Client: The target is a lipoyl-binding domain-containing protein from unclassified Methylococcaceae.

Target sequence: MQILAPLNEYAAQSESGRPVSSAPCDISTSMPGNVVDVLVKPGDTVTIGDPLFVIEAMKMETEIKAQIVGKVLAVHIQKSDRVTPGEALIQIEI

Starting minibinder: HSGLSAEEMENFFREIFGQMLESNGVSMEEFMAAVREAMARYGDPEEQAKELLINFYGYEEDEEDFEENVQFLKRQFEELEELARRKRAAQ

The two are predicted to dock like this:
């Protein structure tokens, strides 16, 4: 419902300007939080279990790990960024 | 009653919180006990969310991100209720 002619024409992206997560290979967070560290860069190959980044959410640091095998296509986060569910944070080419 | 088995409820929360629990050495059993206590104490999802944040996560209500986390957890408890309703309706 959020795409309406007069008000929502410019509200398609997240507050940060990151792409909206639209595929399983778009890595996102399940919780709102702050990026503590980013452990990969474009061009890196990842396999299941490889750490991708660390997020602080609800007073706990969580290591977000790859659940697919592929090559890092893009990284849209850096240390200290605030992130929310639905944003594509890292994009993987499978 | 609720329509969800204990396993179904645990799987719901594992999908959201599993990596957090694993990274911090918190057992799923311990976490789910806190979830069930909050649900037993309050029928309202917002009160359930506050209970979990304050008593499990150690929040004070005046912390900057408290309200954002309340709304996030409230939505999870609301989604759980919707799943329970759908399962009951399918039986």
């Amino acid at each position: 419902m959020q795409i309406l002619a007069p008000l929502n024409e410019y509200a398609a992206q997240s507050e940060s300007g990151r792409p909206v997560s639209s595929a399983p290979c778009d890595i996102s967070t399940s919780m709102p939080g702050n990026v503590v560290d980013v452990l990969v860069k474009p061009g890196d190959t990842v396999t299941i279990g490889d750490p991708l980044f660390v997020i602080e959410a609800m007073k706990m640091e969580t290591e977000i790990k790859a659940q697919i095998v592929g090559k890092v296509l893009a990284v849209h986060i850096q240390k200290s960024d605030r992130v929310t569910p639905g944003e594509a944070l890292i994009q993987i080419e499978i | 009653h609720s329509g969800l088995s204990a396993e179904e409820m645990e799987n719901f929360f594992r999908e959201i919180f599993g990596q957090m629990l694993e990274s911090n050495g918190v057992s799923m059993e311990e976490f789910m006990a806190a979830v069930r206590e909050a649900m037993a104490r309050y029928g309202d999802p917002e009160e359930q969310a506050k209970e979990l944040l304050i008593n499990f996560y150690g929040y004070e209500e005046d912390e900057e991100d408290f309200e954002e986390n309340v709304q996030f957890l409230k939505r999870q408890f609301e989604e759980l209720e919707e799943l329970a309703r759908r399962k009951r309706a399918a039986q």

Consultant: All the structures and binding outcomes here are computational estimates, and none has been measured.

Client: Does Tyr57Phe improve predicted binding to the target?

Consultant: Yes. Either ring, on the binder's third helix, rests against target Met58 and Met60, so the contacts don't explain the gain. Losing the hydroxyl may suit those greasy neighbors. This variant becomes the parent for further mutations.

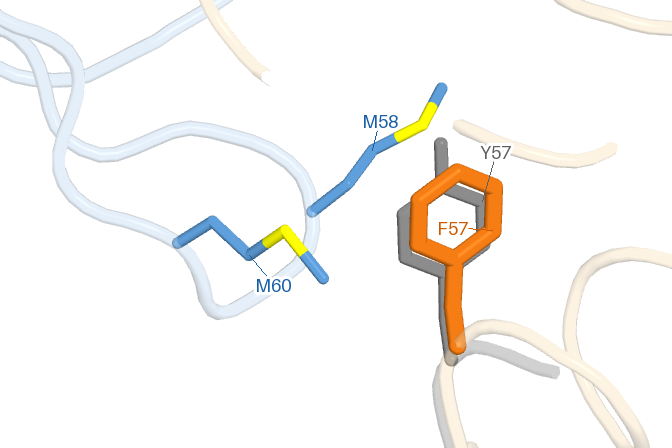
Tyr57Phe beside target Met58 and Met60, with the old side chain gray, the new one orange and target residues blue. Dashes in these pictures mark polar contacts in a single prediction; the text follows the consensus of the predictions, so the two can differ.

Client: What verdict would you give Ile16Ser with Tyr59Glu?

Consultant: Unfavorable; predicted binding goes down. Ser16 keeps the backbone hydrogen bond to target Ser30, but in the binder's loop Glu59 loses tyrosine's packing against target Met58 and Lys59. Binder Glu63 loses its salt bridge to that lysine, and binder Glu60 nears the like-charged target Glu56. Binder Asp65 gains a salt bridge to target Arg82. The loop changes look costly, though neither mutation is isolated.

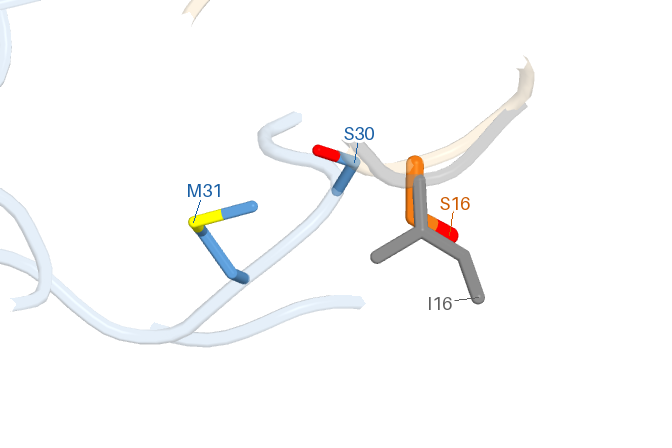
Ile16Ser with target Ser30 and Met31.

Client: For Arg75Phe, which way does binding move?

Consultant: Neither way, in the prediction. Position 75, on the binder's fourth helix, makes no lasting target contact as either residue, so the ring has nothing to settle against.

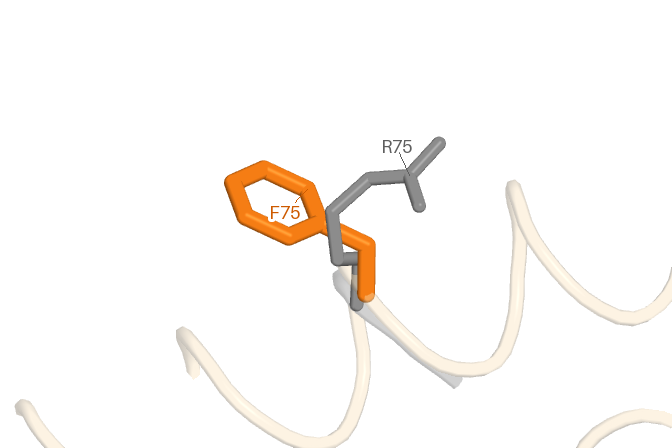
Arg75Phe, with no target residue near enough to draw.

Client: With Phe17Val, does the binder become less sticky?

Consultant: No, it is predicted to be about equally sticky. Phe17, on the first helix, lies against target Met31 and Met58, whereas valine only grazes Met31. Binder Met20 moves from target Thr62 to Met58, perhaps compensating, although binder Gln19 and Ser23 lose hydrogen bonds to the target backbone. The parent keeps Phe17.

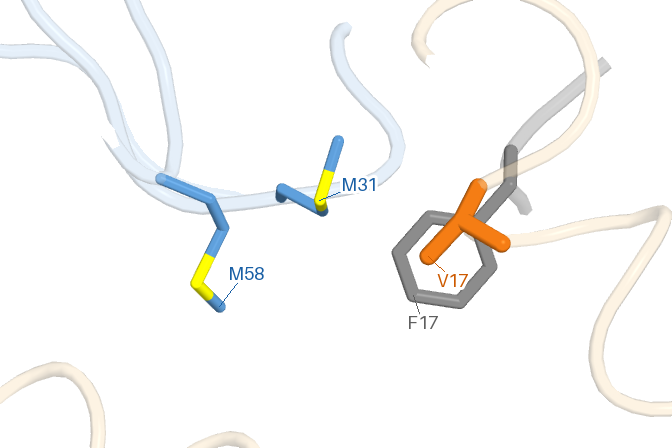
Phe17Val with target Met31 and Met58.

Client: Does the variant with Glu15Pro and Ser23Gln bind less or more avidly than the parent?

Consultant: More avidly, by prediction. Both sit on the first helix, where position 15 only brushes target Ser30 before and after. Gln23 keeps serine's contact with target Thr62 and its hydrogen bond to the backbone of target Glu63, and now packs against Glu63 too. Binder Met20 gains target Met58 and binder Asp65 pairs with target Arg82, while binder Gln19 loses its bond to the backbone of target Lys65. Glutamine's longer reach may help, but the credit belongs to the pair, and both enter the parent.

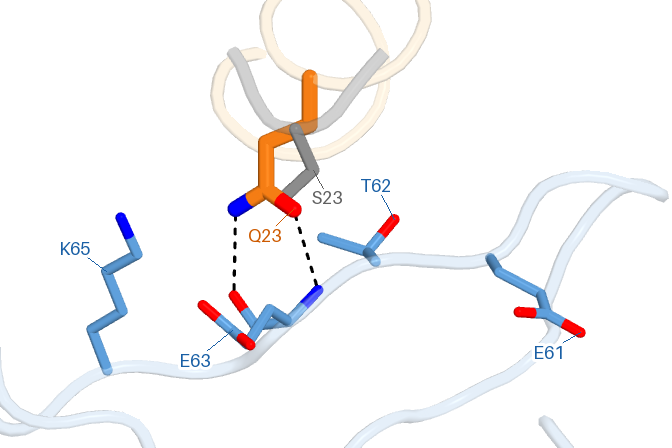
Ser23Gln with target Glu61, Thr62, Glu63 and Lys65.

Client: Does Glu37Ala with Gln71Arg bind more tightly than this parent?

Consultant: No, modelled binding is essentially unchanged. These positions, on the second and fourth helices, have no steady hold on the target before or after, and the parent stands.

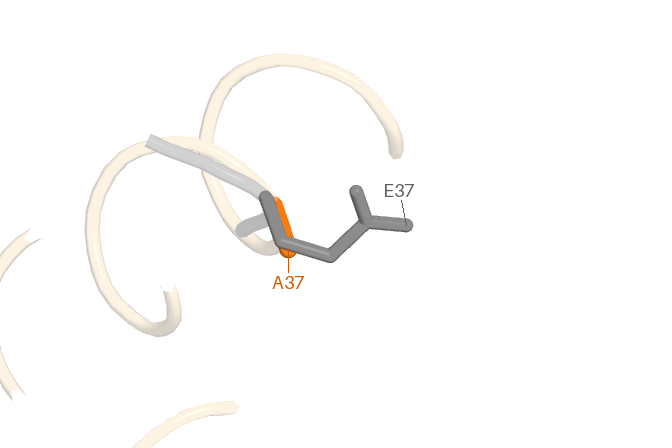
Glu37Ala, with no target residue within drawing range.

Client: Does Arg75Phe together with Glu79Arg improve binding?

Consultant: No, the prediction is roughly neutral. Neither fourth-helix position engages the target consistently, so the new ring and reversed charge find no stable partner.

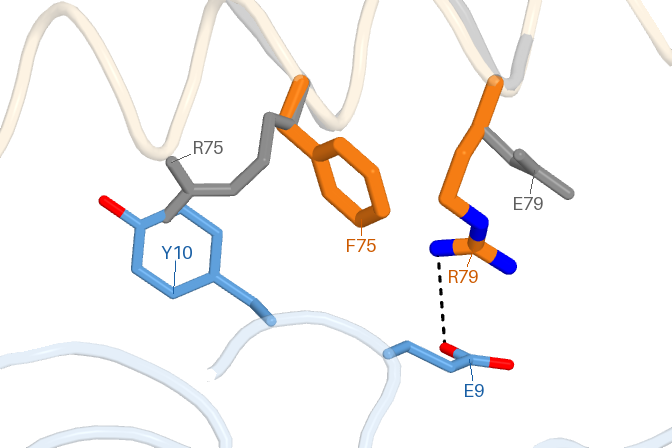
Arg75Phe and Glu79Arg with target Glu9 and Tyr10, the old binder overlaid on the new pose.

Client: What is your verdict on Gln23Val?

Consultant: Unfavorable; computed binding falls. Valine still touches target Thr62 but loses both the packing against target Glu63 and the hydrogen bond to its backbone. Serine and glutamine can each make that bond, whereas valine's side chain cannot, suggesting that this target strand wants a polar partner. Gln23 stays.

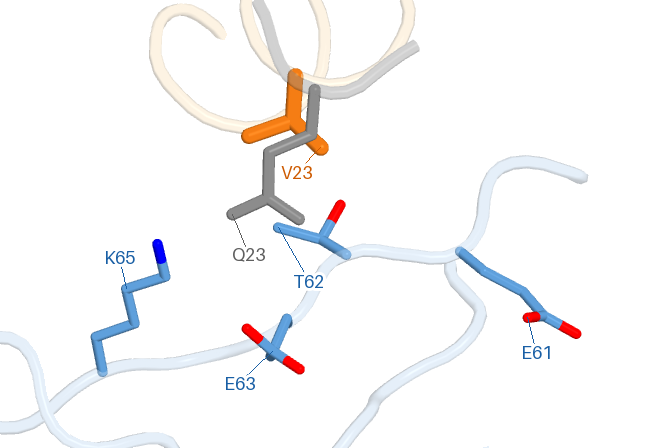
Gln23Val with target Glu61, Thr62, Glu63 and Lys65.

Client: In which direction do Gln19Ala and Met20Ile take binding?

Consultant: The prediction shows no real shift. Gln19 only skims the target around Thr62 in this parent, so alanine gives up little. Ile20 keeps target Met31 and Met60, trading Met58 for Ala57 and Thr62. Binder Gln23 adds a hydrogen bond to target Thr62, while binder Val26 leaves target Met60. These exchanges may cancel, and neither mutation is kept.

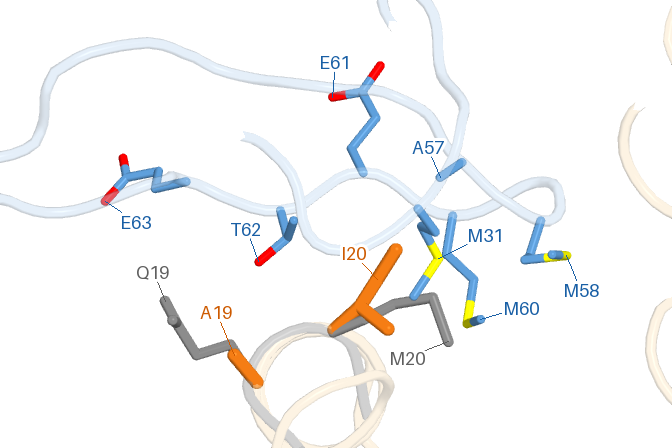
Met20Ile and Gln19Ala with target Met31, Ala57, Met58, Met60, Glu61, Thr62 and Glu63.

Client: Does Arg75Phe alone make the current parent less sticky?

Consultant: No, it is expected to be about as sticky. With Pro15 and Gln23 present, position 75 still has no regular partner on the target.

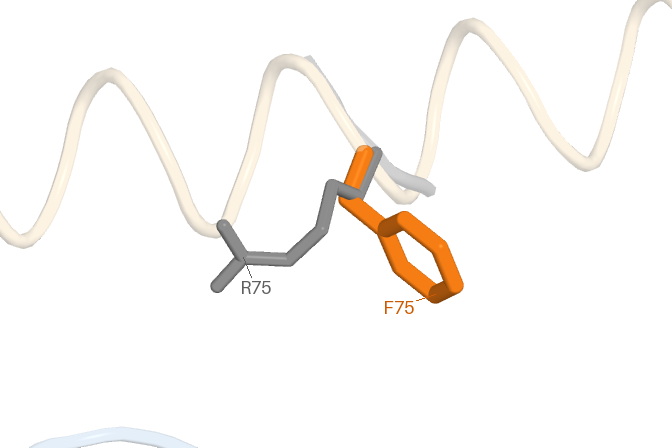
Arg75Phe, with no target residue close enough to show.

Client: Is binding less or more avid with Asp65Val and Phe72Tyr?

Consultant: About equally avid, as modelled. On the fourth helix, Val65 still touches target Arg82 but cannot form aspartate's salt bridge. Tyr72 preserves the ring's contacts with target Ser30, Met31, Pro32, Met58 and Pro85, and adds a hydrogen bond to the Ser30 backbone. Binder Leu21 also reaches target Met60, and binder Tyr59 bonds to the backbone of target Met58. Gains may offset the lost charge pair; the parent is unchanged.

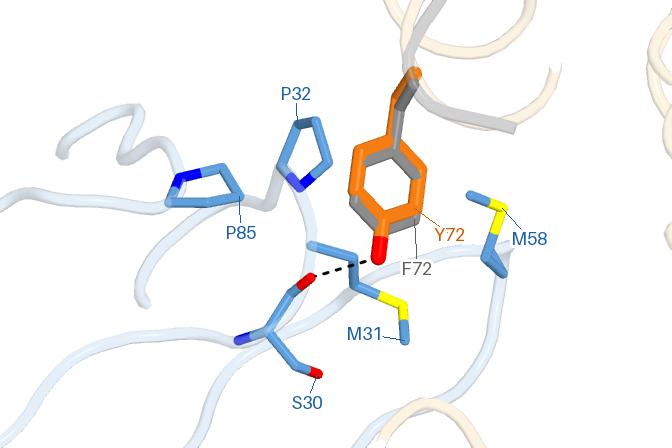
Phe72Tyr with target Ser30, Met31, Pro32, Met58 and Pro85.

Client: Does Gln71Arg by itself bind more tightly?

Consultant: No, predicted binding stays level. Although it neighbors the binder's well-packed Phe72, position 71 makes no persistent target contact as glutamine or arginine.

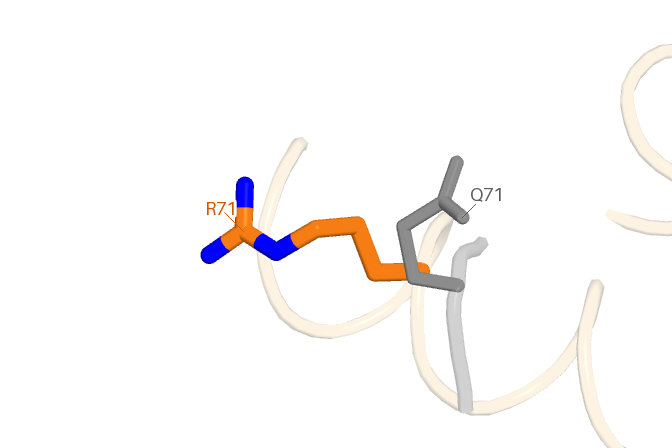
Gln71Arg, with no target residue near enough to appear.

Client: Do Phe17Val and Glu68Gln improve binding?

Consultant: No, they are roughly neutral in the prediction. Val17 again makes only glancing contact with target Met31. Gln68, on the fourth helix, stays against target Pro32 and replaces glutamate's salt bridge to target Arg82 with a hydrogen bond. A neutral polar partner seems adequate here, perhaps because binder Asp65 still supplies a charge. Neither is adopted.

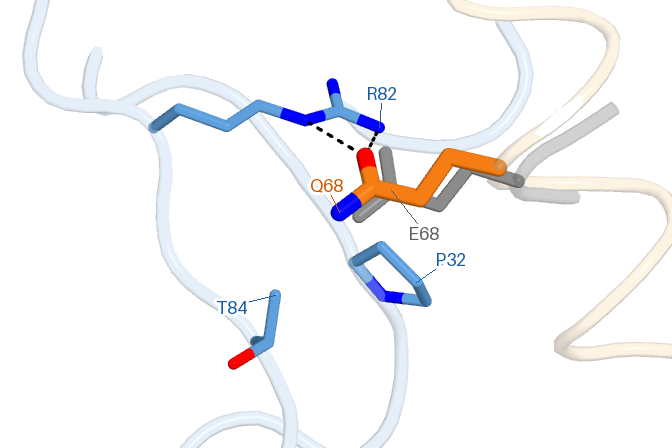
Glu68Gln with target Pro32, Arg82 and Thr84.

Client: How would you judge Ile16Val with Gly58Lys?

Consultant: Neutral; computed binding is flat. Val16 keeps the hydrogen bond to target Ser30, which needs only the binder's backbone, and adds some packing there. In the binder's loop, Lys58 makes a backbone hydrogen bond to target Lys59, which glycine hardly reached. Binder Asp65 loses its packing against target Arg82. The parent remains as it was.

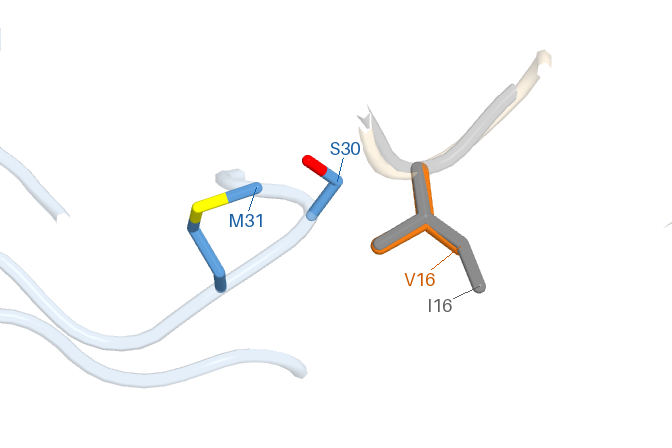
Ile16Val with target Ser30 and Met31.

Client: Which way does Leu53Tyr move binding?

Consultant: Sharply downward, in the prediction. Both residues, on the third helix, touch target Met58, but with tyrosine present binder Phe72 loses that methionine and binder Asp65 no longer packs against target Arg82. The variant does gain a hydrogen bond from binder Tyr59 to the target Met58 backbone and a salt bridge from Asp65 to target Lys59. I infer that the bulky, polar-tipped ring crowds the pocket around the methionine. Leu53 stays.

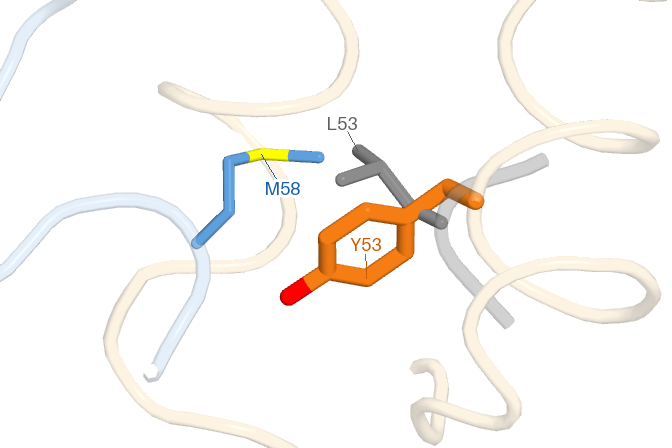
Leu53Tyr beside target Met58.

Client: Does Glu79Arg alone leave the binder less sticky?

Consultant: No, predicted stickiness is much the same. Neither charge finds a steady target partner from this part of the fourth helix.

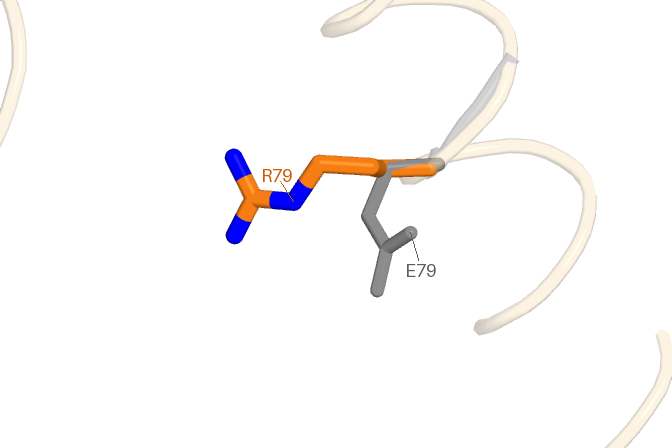
Glu79Arg, with no target residue in drawing range.

Client: Does Asp65Gln with Glu68Met bind less or more avidly than the parent?

Consultant: About equally, by prediction. Both salt bridges to target Arg82 disappear. Gln65 only brushes target Asn34, Glu56 and Arg82, while Met68 lies against Pro32 and Arg82. Binder Glu64 now pairs with the arginine, which may cover the loss. Binder Gly58 also gains a backbone bond to target Lys59, and binder Phe72 loses target Ser30. The parent keeps both acids.

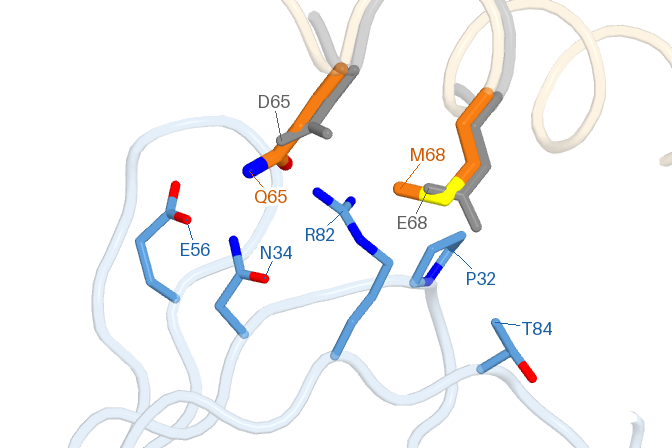
Glu68Met and Asp65Gln with target Pro32, Asn34, Glu56, Arg82 and Thr84.

Client: Does Arg86Ala tighten binding?

Consultant: No, modelled binding hardly changes. Arg86, near the end of the fourth helix, has no stable target contact to lose, and alanine adds none.

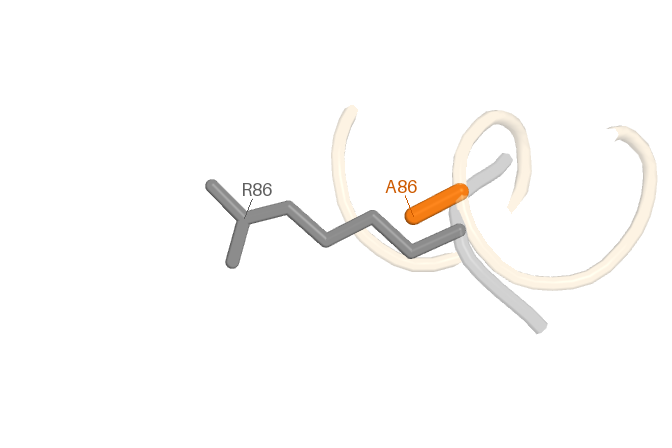
Arg86Ala, with no target residue close enough to draw.

Client: Does Phe57Ser with Phe72Val improve binding?

Consultant: No, predicted binding is worse. Ser57 keeps target Met58 but loses Met60. Val72 keeps target Met31, Pro32 and Pro85 but loses Ser30 and Met58. Binder Ile16 also loses its bond to target Ser30, and binder Met20 and Val26 lose target Met31 and Met60, respectively. In return, binder Asn69 reaches target Pro32 and binder Gln76 bonds to the Ser30 backbone. Removing both rings probably leaves the methionines poorly covered, though I cannot divide the cost between them.

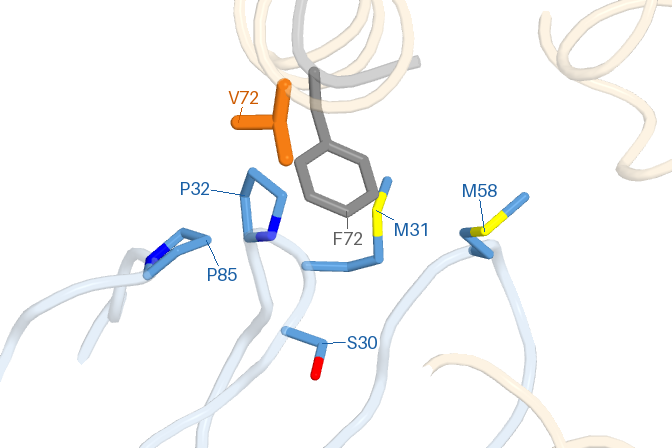
Phe72Val with target Ser30, Met31, Pro32, Met58 and Pro85.

Client: Which design is best overall?

Consultant: The parent carrying Glu15Pro, Ser23Gln and Tyr57Phe. It is predicted to bind far better than the starting design, with a confidently modelled interface.

Its sequence is: HSGLSAEEMENFFRPIFGQMLEQNGVSMEEFMAAVREAMARYGDPEEQAKELLINFFGYEEDEEDFEENVQFLKRQFEELEELARRKRAAQ

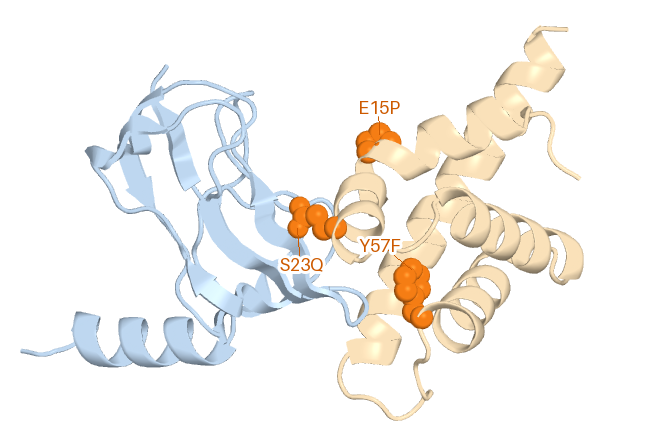
The whole final complex, with the target pale blue, the binder pale orange and side chains that differ from the start as orange spheres.

Client: What does this target want from a binder?

Consultant: The predictions favor a close-fitting hydrophobic surface around target Met31, Pro32, Met58 and Met60. On the binder, that means leucine at 53, phenylalanine at 57, an aromatic ring at 72 and a nonpolar residue at 20, supported by Tyr59 and Leu73. Position 17 tolerates valine.

At the edges, they favor hydrogen bonds from binder Gln23 and Asn24 to the target backbone at Glu63 and Glu61, with Gln23 arriving alongside Pro15. Target Arg82 has an acidic partner in each variant that alters binder 65 or 68, but which residue supplies it seems flexible. Mutations at binder 37, 71, 75, 79 and 86 make little predicted difference.

The predictions argue against tyrosine at 53 above all, and also against valine at 23, shrinking both rings at 57 and 72, and combining Ser16 with Glu59.